The target is a CENP-V/GFA domain-containing protein from Pseudomonadota, with the sequence: MSKITGGCLCGEVRYEMEGVFNVAVCHCRECQYASGGGPNYIALVPTPAFAFTKGEPRRYTRPGGSGQAVTRIFCADCGTPLVSEIAMPIVAVKLGGLDDPAPYKAGVSVWTCEAQPWHPIDPAAPAFAKNPSG

The starting design is a 67-residue minibinder: QSFLDSLSPAEKRSPAALQERIAERLAEEMEERGPMSSQEFYDLIWKYEDEAEEVARKNGGTFHSSR

Computed backbone of the complex, before any changes:
């Protein structure tokens, strides 16, 4: 029905998505670099449900904790981190870029083994040292 | 029947094709049922990845779970 929209601080990169599976917070060291110290708050979205609608973001790829590629997508002009593509059929959309981020609360904490002592971790939500495993 | 039945034998051997079909199936699930709990979300992904691992193996390929 309604699409969820967002973009970078300067407005040169825009996107939309059709919905959100889940919201998570990731404490891994690479997320800390991307956030400037904090964890990343992310909406998990199936890849076909997400699309860039304006602009050309910059991409940076390296192996993640699993050894599989992680591509961080950000605005080349203002630096806003926007999306990560991971070795799963989903994309991780940073909550900070959403036009209306308020309704989205993380329901799970991941990679807490790399969290700094000053990162908040919600004691009421499930927490995993790395990614959840069955 | 499996959501992977529409794939050709070559696609069933291809990690990229399997990943793309899983992504499509997850988008369909999101439209059908909306948001889900963290546990339900991961259980669903792992279920589909397990099916892809088996399909790939039966067709001479490999597919590695994110788990």

The site is largely nonpolar. Target strands supply Phe21, Leu44, Pro46 and Ile90, along with Asn22, Ala24, Val108 and Val110, while loops add Met88, Pro89 and the stretch from Asn131 to Gly134. The binder covers this surface with its second and third helices and the loop between them. All structures and outcomes described here come from computation, and none has been checked by experiment.

Replacing methionine 30 with isoleucine and phenylalanine 41 with leucine in the binder is predicted to diminish binding. The original side chains, one on each helix, converge on target Phe21. The shorter, branched replacements may fit less well, but the design has no reliable pose to show this. The start remains the parent sequence.

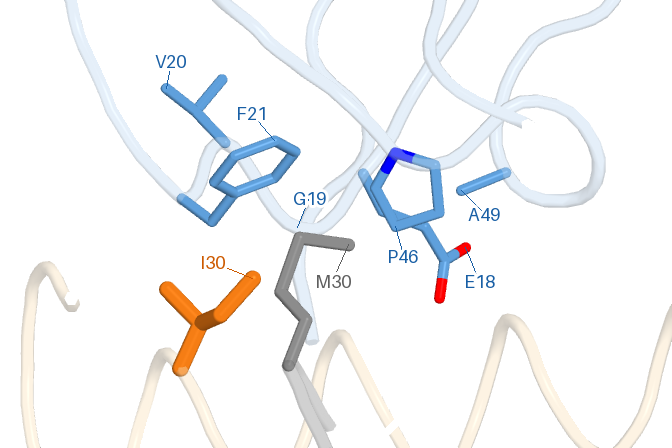
Methionine 30 to isoleucine near target Val20, Phe21 and Pro46, with the old side chain gray, the new one orange and target residues blue. Dashes in these pictures mark polar contacts in a single prediction; a bond that most other predictions lack is treated as absent in the text.

With alanine 23 to glycine and serine 38 to phenylalanine, the modelled interface improves greatly. On the third helix, position 38 trades a hydrogen bond to target Asn22 for broad packing against Ala24, Leu44, Val108, Val110 and Pro132. On the second, Gly23 only grazes target Pro48 and Pro89, where alanine rested. Burial of the ring may contribute to the gain, although the two effects are not separated. Both replacements enter the parent sequence.

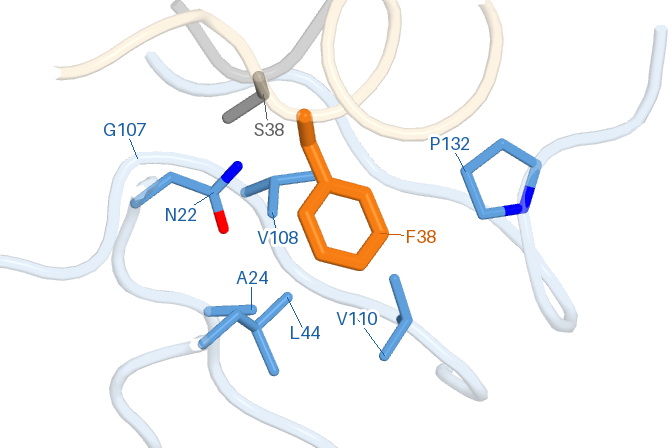
Serine 38 to phenylalanine among target Ala24, Leu44, Val108, Val110 and Pro132.

Phenylalanine 38 to serine, with glutamine 39 to glutamate, is expected to hurt severely. Serine regains its hydrogen bond to target Asn22 but keeps only Val108 of the nonpolar patch, and binder Glu39 loses glutamine's faint contacts. The polar bond appears to be a poor substitute for the ring.

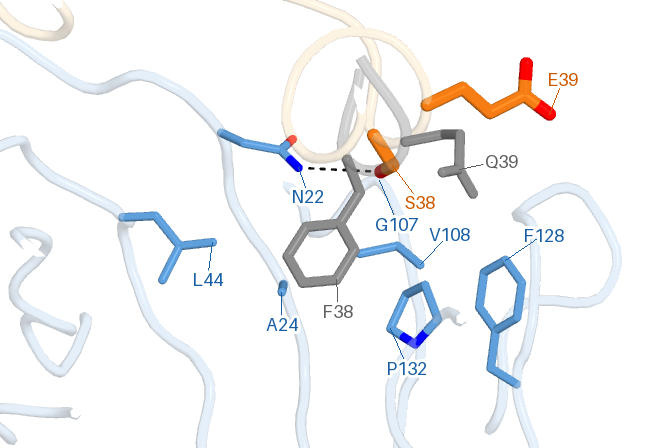
Phenylalanine 38 to serine and glutamine 39 to glutamate, near target Asn22, Val108 and Pro132.

With alanine 27 to proline and phenylalanine 41 to isoleucine, predicted affinity is much lower. Phe41 spans target Phe21, Leu44 and Ile90, whereas isoleucine reaches only Phe21. Pro27 still meets target Pro46 but, lacking an amide hydrogen, may distort its helix. Binder Met36 also loses its backbone hydrogen bond to target Phe21.

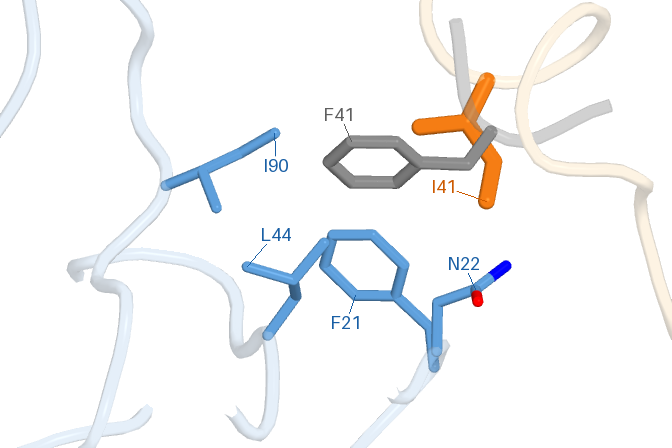
Phenylalanine 41 to isoleucine beside target Phe21, Leu44 and Ile90.

Combining leucine 26 to valine with glutamine 39 to phenylalanine is predicted to be very damaging. Leu26 extends from the second helix to target Phe21 and Pro46, while binder Gln39 is peripheral. Valine may be too short, though the complex is too uncertain to confirm it.

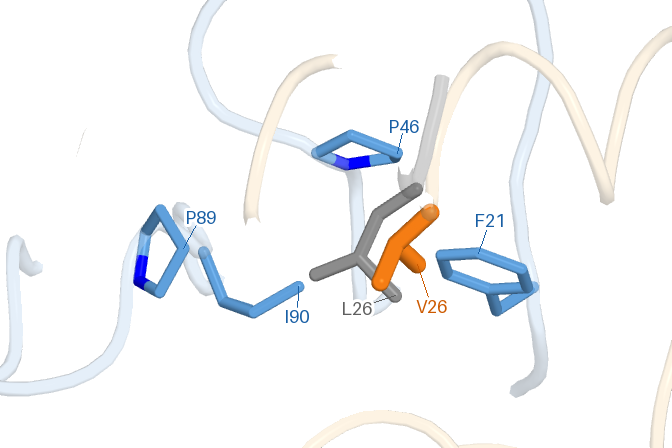
Leucine 26 to valine, laid onto the parent's pose, with target Phe21 and Pro46.

Methionine 30 to leucine and phenylalanine 38 to tyrosine are together predicted to boost binding. Leucine preserves the contacts with target Gly19, Val20, Phe21 and Pro46. Tyrosine keeps the ring's packing, adds target Asn22 and hydrogen-bonds to Asn131. This polar bond costs no nonpolar contact and plausibly helps, though either replacement could be responsible. This design becomes the parent sequence.

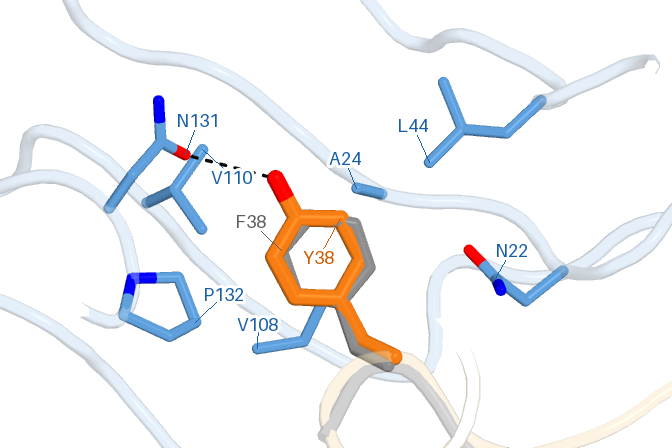
Phenylalanine 38 to tyrosine, with target Asn22, Val108, Asn131 and Pro132.

After leucine 26 to isoleucine and serine 66 to leucine, the modelled interface deteriorates sharply. In the parent, Leu26 lies against target Phe21 and Pro46, and Ser66, in the binder's tail, against target Met88. No dependable pose emerges, so a poor fit of isoleucine's branch near the backbone is only one possible cause.

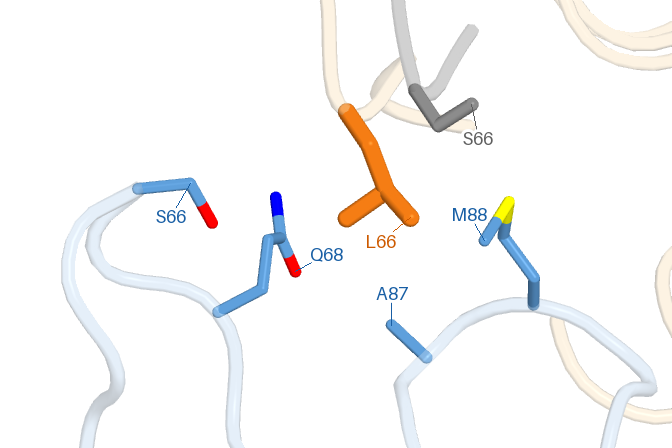
Binder serine 66 to leucine near target Gln68, Ala87 and Met88.

Isoleucine 22 to methionine, paired with glycine 23 to leucine, is predicted to diminish binding greatly. Leu23 reaches target Met88 and Pro89, but binder residues 19 and 22 lose their hold on that loop, and Leu26 leaves target Phe21. A bulky residue at 23 may prevent the helix from seating as before.

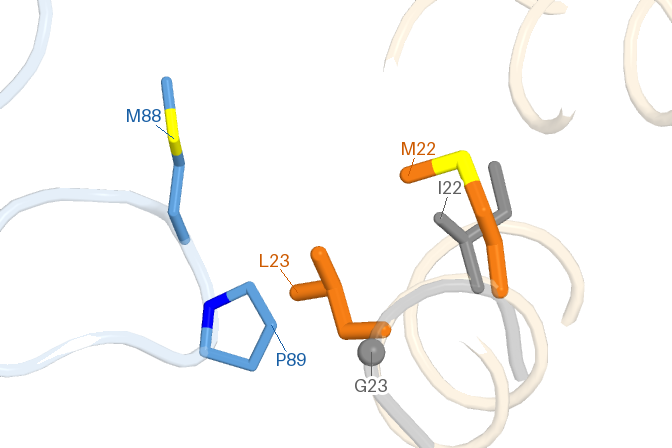
Glycine 23 to leucine and isoleucine 22 to methionine near target Met88 and Pro89, with the old binder laid onto the new pose.

Glycine 23 to leucine with phenylalanine 41 to glutamate is expected to hurt badly. The design cannot be placed with confidence. Besides possible crowding at 23, glutamate would bring a charge to target Phe21, Leu44 and Ile90, which offer little to compensate for its lost water.

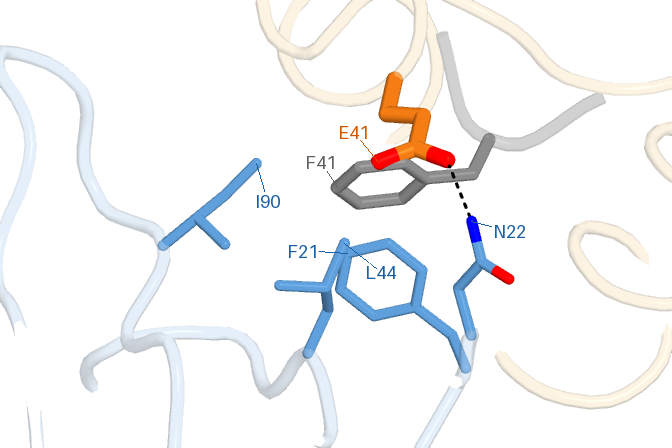
Phenylalanine 41 to glutamate, with target Phe21, Leu44 and Ile90.

Phenylalanine 41 to methionine and tyrosine 42 to methionine give higher predicted affinity. Met41 retains target Phe21, Leu44 and Ile90. Met42 keeps target Met88, although both it and binder Trp46 lose contact with target Pro132. The contacts alone do not explain the gain; flexible side chains may simply settle more comfortably. Both methionines join the parent sequence.

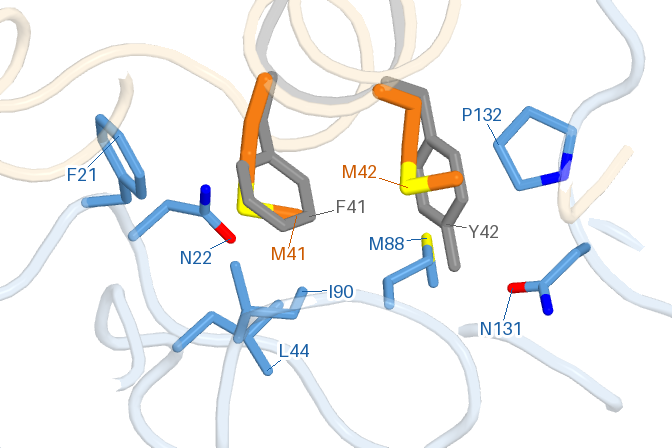
Phenylalanine 41 and tyrosine 42 to methionine, among target Phe21, Leu44, Met88, Ile90 and Pro132.

Leucine 26 to tyrosine plus arginine 67 to leucine is predicted to be damaging. Tyrosine adds target Pro89 and Ile90 to its partners, and the previously unengaged position 67 meets target Met88. However, the binder shifts, and its Gln19, Ala27 and Met42 lose packing. Local gains can thus come at a cost elsewhere.

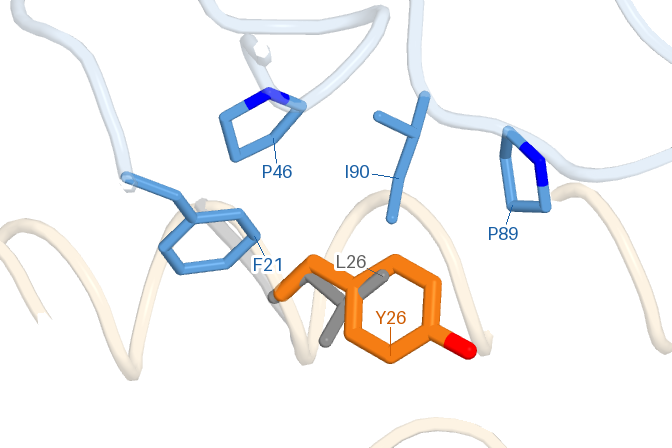
Leucine 26 to tyrosine beside target Phe21, Pro46, Pro89 and Ile90.

With glutamate 24 to proline and serine 37 to aspartate, predicted affinity is far lower. The original residues only brush target Pro48 and Asn22, respectively, so lost contacts explain little, and the new pose is unreliable. Proline within the second helix may disrupt the binder's own structure.

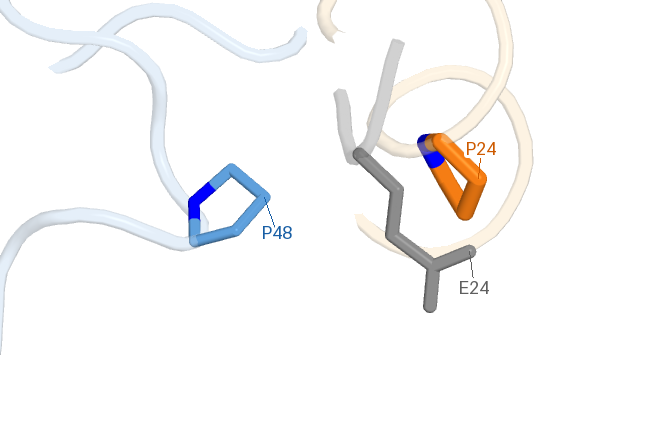
Glutamate 24 to proline near target Pro48.

Leucine 30 to tyrosine and tryptophan 46 to glutamine are expected to hurt. Tyr30 keeps target Gly19, Val20 and Phe21 but loses Pro46. On the third helix, Gln46 gives up tryptophan's packing against target Ser133 and Gly134. Either loss could account for the result.

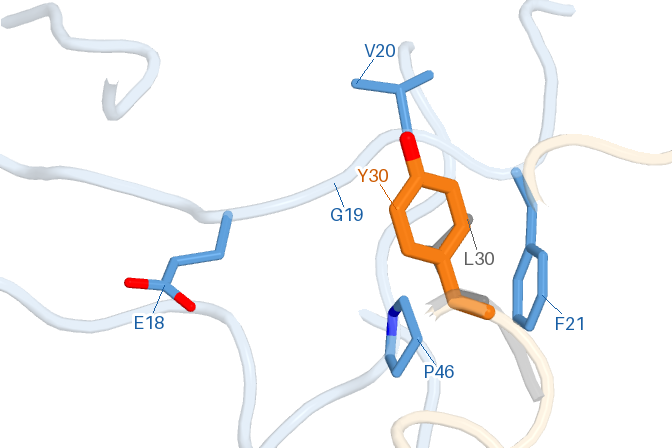
Leucine 30 to tyrosine, with target Gly19, Val20, Phe21 and Pro46.

Leucine 26 to glutamine and alanine 27 to threonine, neighbors on the second helix, are predicted to diminish binding greatly. Gln26 leaves target Phe21 and Pro46 for Pro89, and Thr27 moves from target Pro46 to Pro48. Binder Gln19 and Ile22 both lose target Pro89. The more polar side chains probably suit this nonpolar surface poorly.

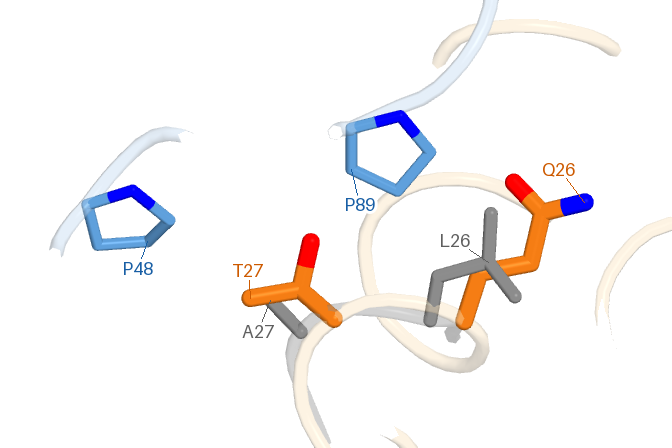
Leucine 26 to glutamine and alanine 27 to threonine near target Pro48 and Pro89, with the old binder laid onto the new pose.

After glutamine 19 to methionine and methionine 36 to threonine, the modelled interface deteriorates. Met19 lies against target Met88 and Pro89 but cannot reproduce glutamine's hydrogen bond to the target Ala87 backbone. In the connecting loop, Thr36 keeps a backbone bond to target Asn22 while losing both packing and backbone pairing with Phe21. Binder Leu26 and Leu30 also shed contacts.

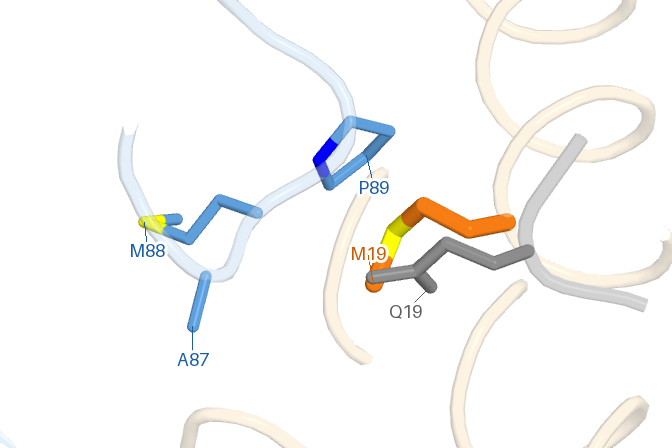
Glutamine 19 to methionine beside target Ala87, Met88 and Pro89.

In the binder's tail, serine 66 to leucine with arginine 67 to tyrosine gives lower predicted affinity. Leu66 loses serine's contact with target Met88 and only skims Gln68 and Ala87. Tyr67 rests on target Gln68, where arginine had no lasting partner, but this apparently does not compensate.

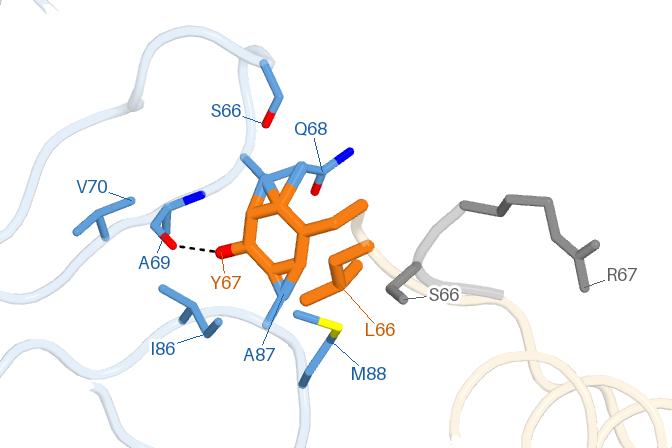
Serine 66 to leucine and arginine 67 to tyrosine near target Gln68, Ala87 and Met88, with the old binder laid onto the new pose.

Proline 35 to asparagine and serine 66 to threonine are predicted to be tolerated, leaving binding about the same. In the connecting loop, Asn35 makes fuller contact with target Phe21 than proline does. Thr66, small and polar like serine, keeps target Met88 and adds Ala87. The extra contacts bring no clear benefit, and the parent sequence is retained.

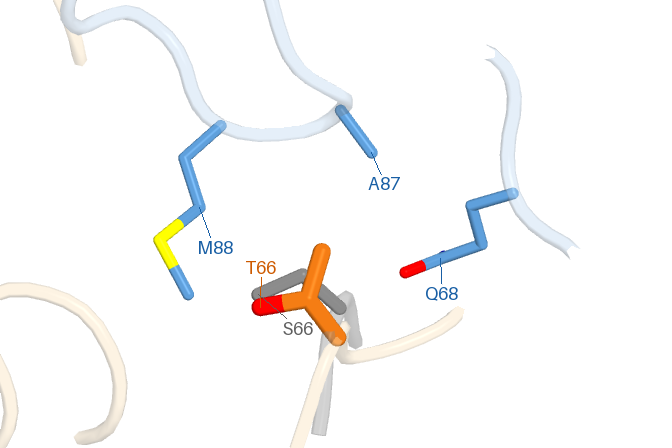
Serine 66 to threonine beside target Gln68, Ala87 and Met88.

The best design overall differs from the start by Gly23, Leu30, Tyr38, Met41 and Met42. Its interface is modelled with confidence, and its predicted affinity is far higher. Its sequence is: QSFLDSLSPAEKRSPAALQERIGERLAEELEERGPMSYQEMMDLIWKYEDEAEEVARKNGGTFHSSR

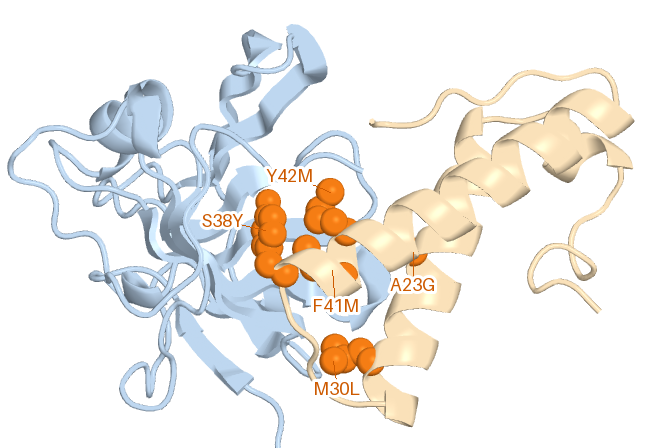
The whole final complex, with the target pale blue, the binder pale orange and the side chains that differ from the start as orange spheres.

The predictions favor a close nonpolar fit supported by well-placed hydrogen bonds. On the third helix, they favor an aromatic ring at 38 over target Leu44, Val108 and Val110, with tyrosine also reaching Asn131. Position 41 suits methionine or phenylalanine, either of which spans target Phe21, Leu44 and Ile90, and binder Met42, Ile45 and Trp46 extend this face. On the second helix, the preferred pattern is leucine at 26 and 30 against target Phe21 and Pro46, with small residues at 23 and 27. Binder Gln19 and Met36 add hydrogen bonds to the target backbone, and serine or threonine suits position 66.

The predictions disfavor designs with proline inside the second helix, bulk at 23, serine at 38, a branched or charged side chain at 41, or any of the tested substitutes for Leu26. Because the replacements come in pairs, each preference at a single position remains an inference.